Biochemist: The target is a Rieske [2Fe-2S] domain protein from Sphingobacterium: MQWIEIPSQFLNKPEEIRLVKVPGLNFCLTKQDGAWVAFSEKCPHAGAPLSTGWCEEGRVICPYHRHAFSLKTGRGDPGQGNFVNLYPLKQDQGKWFVGIDKKWWQKLF

The starting design is a 71-residue minibinder: SEALMRRLAEMMIDLLENEPEKRDETLDDMVLMFHLYGGPGRREFAEEAIAKIRARGIDVDLEDFRRRVLQ

Where do they meet?

Structural biologist: The binder's first two helices cover the target's hydrophobic Trp105, Leu108 and Phe109. Helix 2 also crosses the target's Pro23–Gly24 loop and reaches its Lys42 and Lys103, while helix 4 meets its Lys21. All structures and outcomes here are computed predictions, judged at the interface, rather than measurements.

Biochemist: How is binding affected by M33W+L36N?

Structural biologist: Very negatively, the prediction says. In helix 2, Met33 rests against the target's Trp105 and Phe109, while Leu36 is peripheral. Tryptophan may be too bulky, but the mutant has no reliable docking arrangement to inspect.

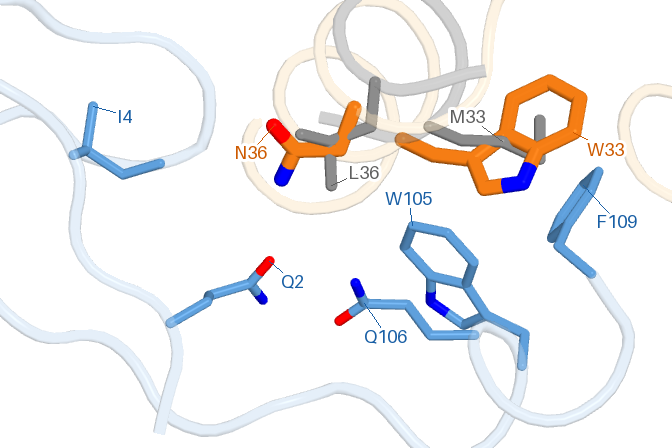
M33W+L36N overlaid on the starting pose, with old side chains gray, new ones orange and target residues, including Trp105 and Phe109, blue. Dashes in these pictures mark polar contacts in a single prediction; only those that persist from model to model count as bonds in the text.

Biochemist: Is D29V+M33L predicted to improve on the current lead?

Structural biologist: No, it's a big step backward, and its placement is uncertain. Valine cannot reproduce Asp29's salt bridge to target Lys103 or hydrogen bond to target Trp105, though replacing Met33 may also hurt.

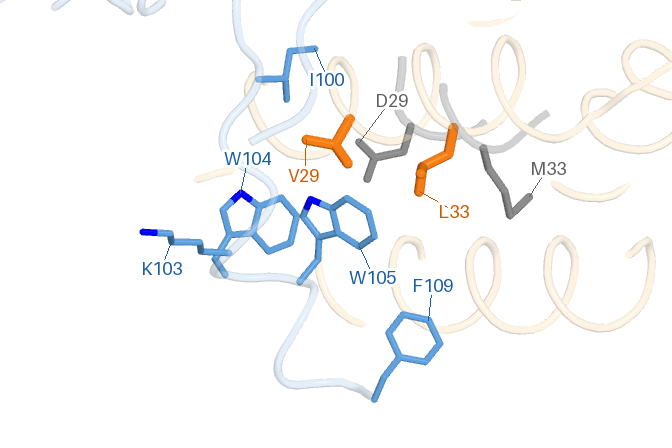
D29V+M33L beside target Lys103, Trp105 and Phe109.

Biochemist: Following D28N+H35Y, how does the binder compare?

Structural biologist: It is predicted to bind far better, and becomes the current lead. These helix 2 positions still touch the target's Gly24 and Pro23, and Asn28 adds a backbone-to-backbone hydrogen bond with that glycine. The binder's Arg67 and Arg68 gain contacts with target Lys21, whose salt bridge to binder Asp64 disappears. A neutral amide and a larger ring may suit the loop, but I can't separate their effects.

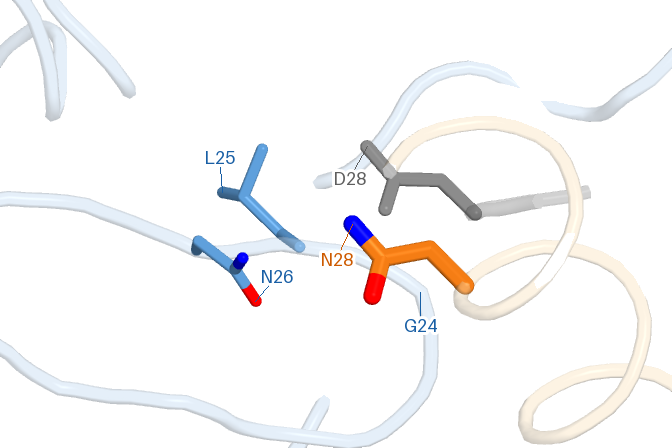
D28N beside target Gly24, Leu25 and Asn26.

Biochemist: Is N28I+M33Q a poorer binder than that lead?

Structural biologist: Yes, much poorer in the model, with no trustworthy pose. Glutamine may be too polar for the target's Trp105 and Phe109, and branched isoleucine may sit badly against its Gly24.

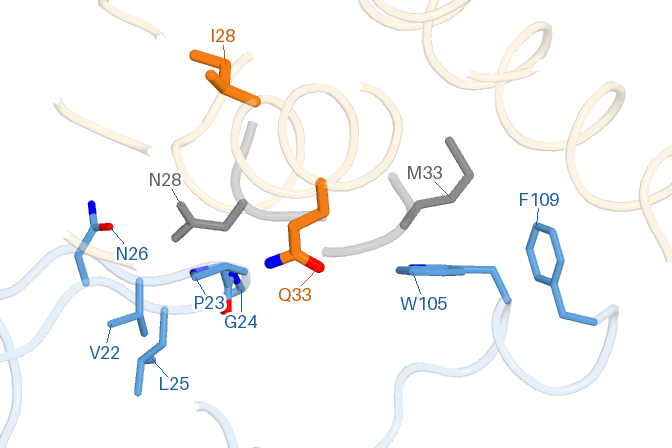
N28I+M33Q overlaid on the earlier pose, near target Gly24, Trp105 and Phe109.

Biochemist: Does M12L+L32Q weaken binding?

Structural biologist: Yes, predicted binding is far weaker, and the mutant can't be placed reliably. Met12 in helix 1 touches target Trp105, while Leu32 in helix 2 spans the target's Pro23, Gly24, Lys103 and Trp105. Burying an amide so centrally could be costly.

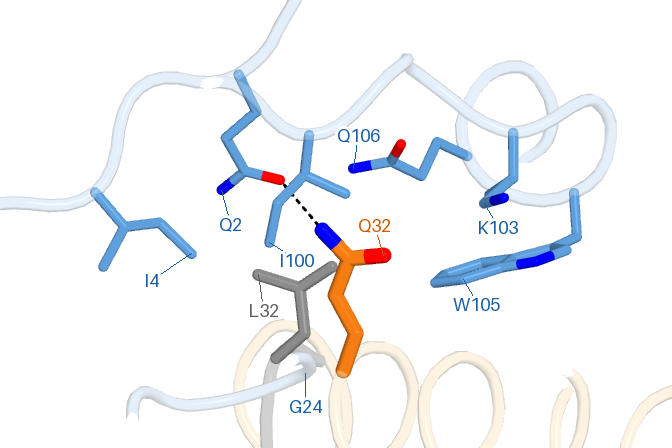
L32Q among target Gly24, Lys103 and Trp105.

Biochemist: If the current lead acquires D24H+R68F, which way would binding move?

Structural biologist: Downward, most likely. Position 24 in helix 2 trades a salt bridge with target Lys42 for a hydrogen bond to target Glu41. Phe68 in helix 4 keeps arginine's packing partners but loses its hydrogen bonds to the target's Val22 backbone and Asn26. Either substitution could be responsible.

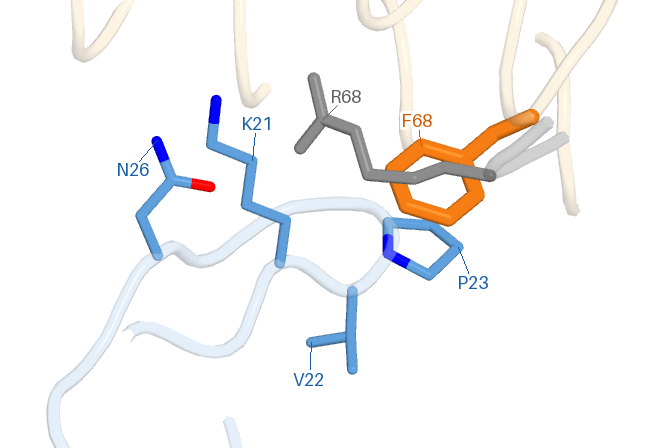
R68F beside target Lys21, Val22, Pro23 and Asn26.

Biochemist: How does L4E+D29S affect binding?

Structural biologist: Very unfavorably, as modelled. In helix 1, Leu4 lies against the target's Leu108 and Phe109, whereas glutamate only grazes the leucine. Ser29 loses the salt bridge to target Lys103 and hardly reaches target Trp105. Both nonpolar packing and charge pairing appear to suffer.

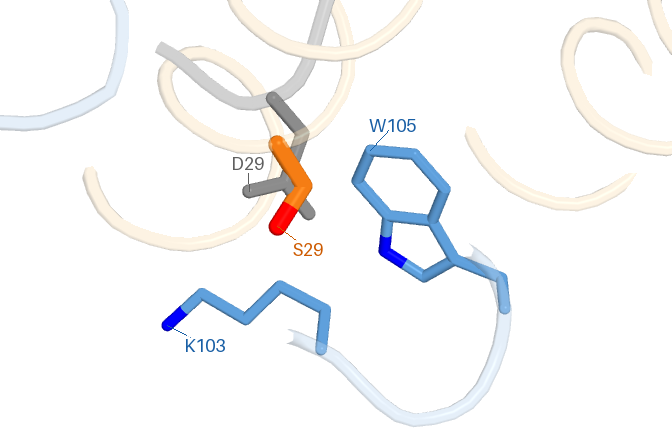
D29S near target Lys103 and Trp105.

Biochemist: Is Y37L+R67I expected to be an improvement?

Structural biologist: No, a large setback. Tyr37 in helix 2 nestles among the target's Trp105, Gln106 and Phe109, hydrogen-bonding to the glutamine, and Arg67 in helix 4 bonds to the backbone of target Lys21. Neither replacement keeps a consistent contact, perhaps for lack of reach and polar groups.

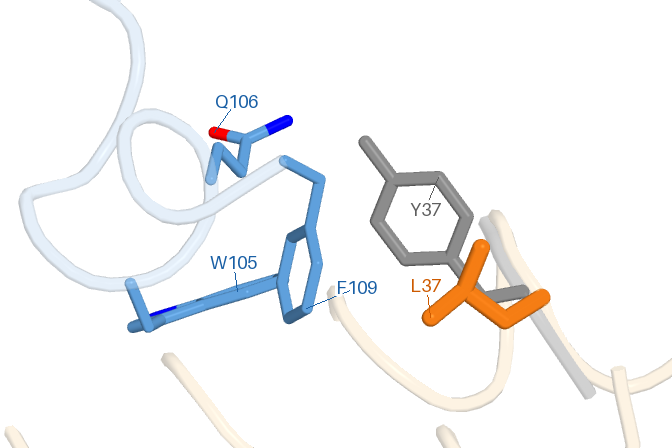
Y37L near target Trp105, Gln106 and Phe109.

Biochemist: How does L8V+L32E compare with the current lead?

Structural biologist: It is predicted to bind far worse, with no dependable pose. Valine shortens a helix 1 side chain touching the target's Leu108 and Phe109. Glutamate would probably bury a charge against the target's Pro23 and Trp105, despite its nearby Lys103.

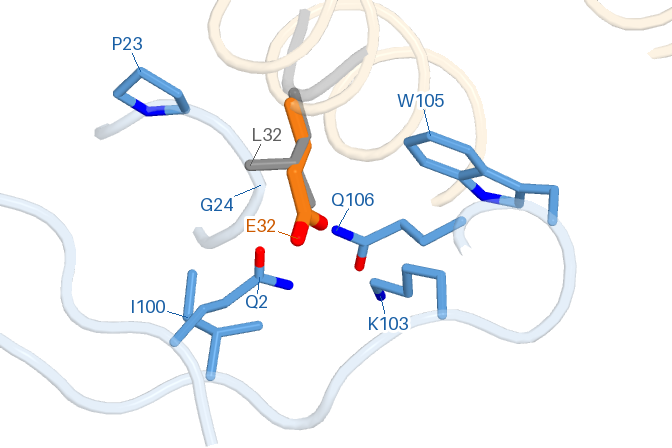
L32E overlaid on the earlier pose, near target Pro23, Lys103 and Trp105.

Biochemist: Is S1M+Y37F a poorer binder?

Structural biologist: Yes, poorer by prediction. Met1, at the binder's tip, gains packing against target Phe109. Phe37 keeps the ring's contacts but loses the hydrogen bond to target Gln106, suggesting that tyrosine's hydroxyl matters, although this pair doesn't isolate it.

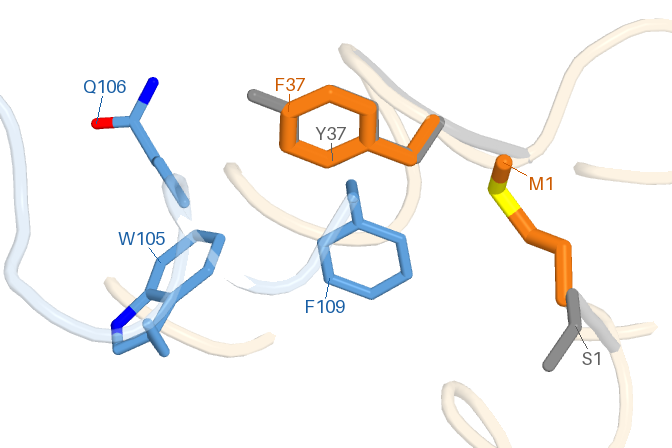
S1M+Y37F beside target Trp105, Gln106 and Phe109.

Biochemist: Does M5F+Y35H make it a weaker binder?

Structural biologist: Yes, computed binding weakens. Position 5 in helix 1 still touches target Phe109, and position 35 still touches target Pro23, so the direct contacts explain little. The cost may be indirect, since helix 4 loses contacts with the target's Lys21 and Val22.

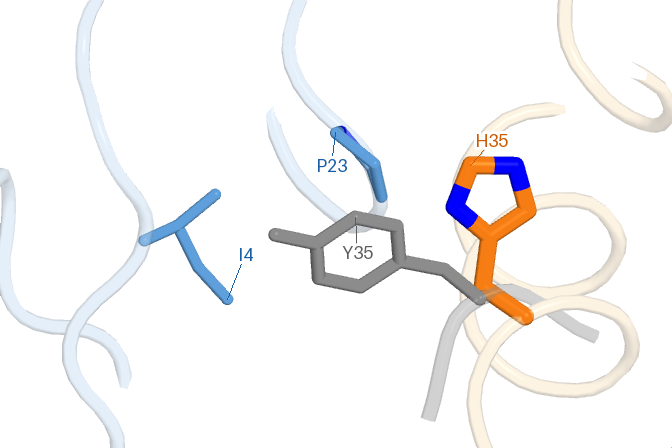
Y35H beside target Ile4 and Pro23.

Biochemist: Suppose the current lead takes on M5S+R68K. Where would binding go?

Structural biologist: Sharply downward, the model suggests. Ser5 still touches target Phe109, but binder Met33 no longer does. Lys68 keeps none of arginine's steady contacts with the target's Lys21, Val22, Pro23 and Asn26, so positive charge alone seems insufficient there.

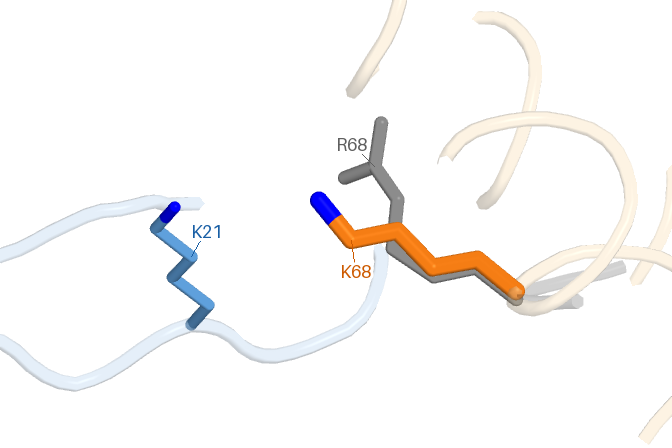
R68K near target Lys21, with the earlier binder overlaid on the new pose.

Biochemist: How is binding affected by D64E+R68L?

Structural biologist: Positively, in the prediction, and this mutant becomes the current lead. In helix 4, the longer Glu64 lies against target Lys21, which aspartate only brushes. Leu68 gives up arginine's hydrogen bonds but keeps packing against the target's Lys21 and Val22. A compact nonpolar side chain may suffice there, though the gain could come from glutamate.

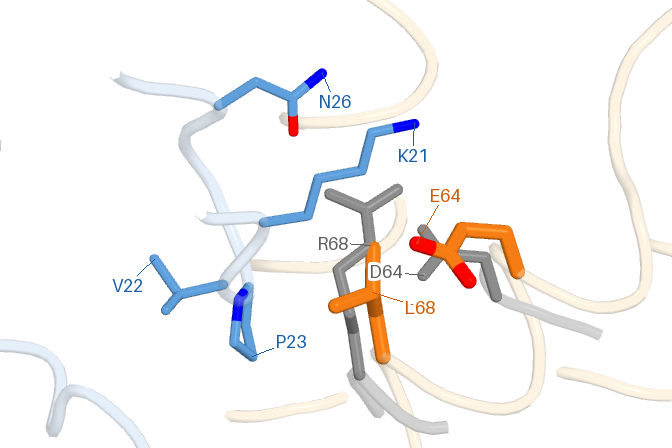
D64E+R68L beside target Lys21, Val22, Pro23 and Asn26.

Biochemist: Is L8I+E64W predicted to improve on that?

Structural biologist: No, it's a major step backward. Ile8 keeps contact with target Phe109 but swaps the target's Leu108 for its Trp105, and Trp64 scarcely meets target Lys21. Altered branching could disturb helix 1, and tryptophan lacks a charge to complement the lysine.

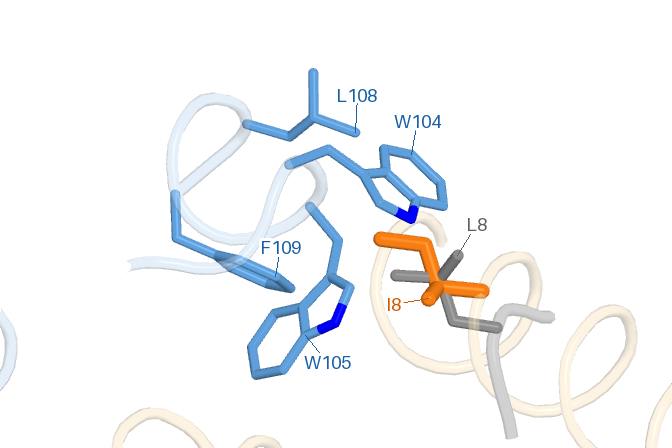
L8I among target Trp105, Leu108 and Phe109.

Biochemist: After D24Y+L32I, how does binding compare?

Structural biologist: It is modelled as far worse. Tyr24 forfeits the salt bridge to target Lys42. Ile32 still touches the target's Gly24 and Trp105 but loses its Pro23 and Lys103, so shape may matter here as well as hydrophobicity.

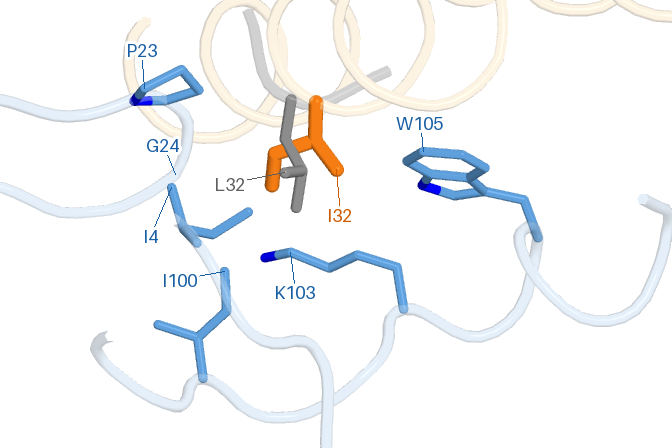
L32I among target Pro23, Gly24, Lys103 and Trp105.

Biochemist: Is N28D+V31A a poorer binder than the current lead?

Structural biologist: Yes, it is expected to be much poorer. Asp28 hydrogen-bonds to the backbone of target Gly24, but Ala31 hardly reaches target Pro23, which valine covers. The binder's Leu32 and Tyr35 also lose contacts with that loop, suggesting that helix 2 sits less snugly.

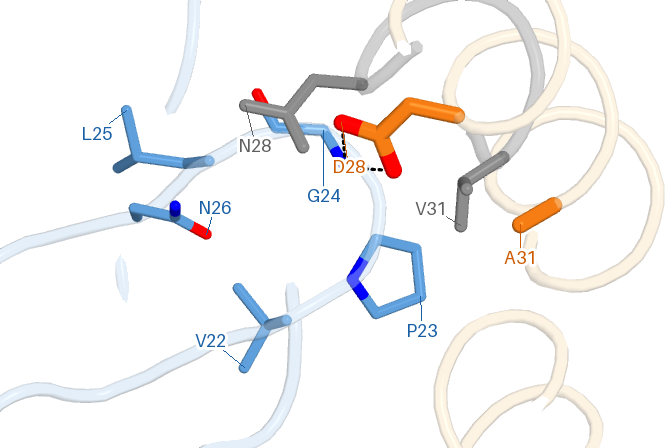
N28D+V31A beside target Pro23 and Gly24.

Biochemist: Which design comes out best overall?

Structural biologist: The one carrying D28N+H35Y+D64E+R68L, predicted to bind far better than the start, with a confidently modelled interface: SEALMRRLAEMMIDLLENEPEKRDETLNDMVLMFYLYGGPGRREFAEEAIAKIRARGIDVDLEEFRRLVLQ

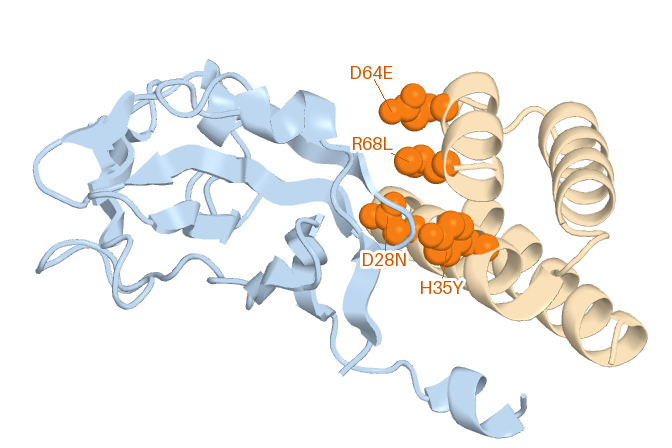
The final complex, with the target pale blue, the binder pale orange and the D28N+H35Y+D64E+R68L side chains as orange spheres.

Biochemist: So what does this target want from a binder?

Structural biologist: The substitutions come in pairs, so individual preferences are inferences. The predictions favor covering the target's Trp105, Leu108 and Phe109 with the binder's nonpolar Leu4, Met5, Leu8, Met12 and Met33, plus Tyr37, whose hydroxyl can bond to target Gln106. Around the target's Pro23–Gly24 loop, they favor neutral Asn28, aliphatic Val31 and Leu32, and aromatic Tyr35.

They also favor acidic Asp24, Asp29 and Glu64 facing the target's Lys42, Lys103 and Lys21 respectively, with Leu68 against its Lys21 and Val22. They argue against removing those acids, shrinking the packing side chains, or changing the shape or polarity of the binder's Leu32 and Met33.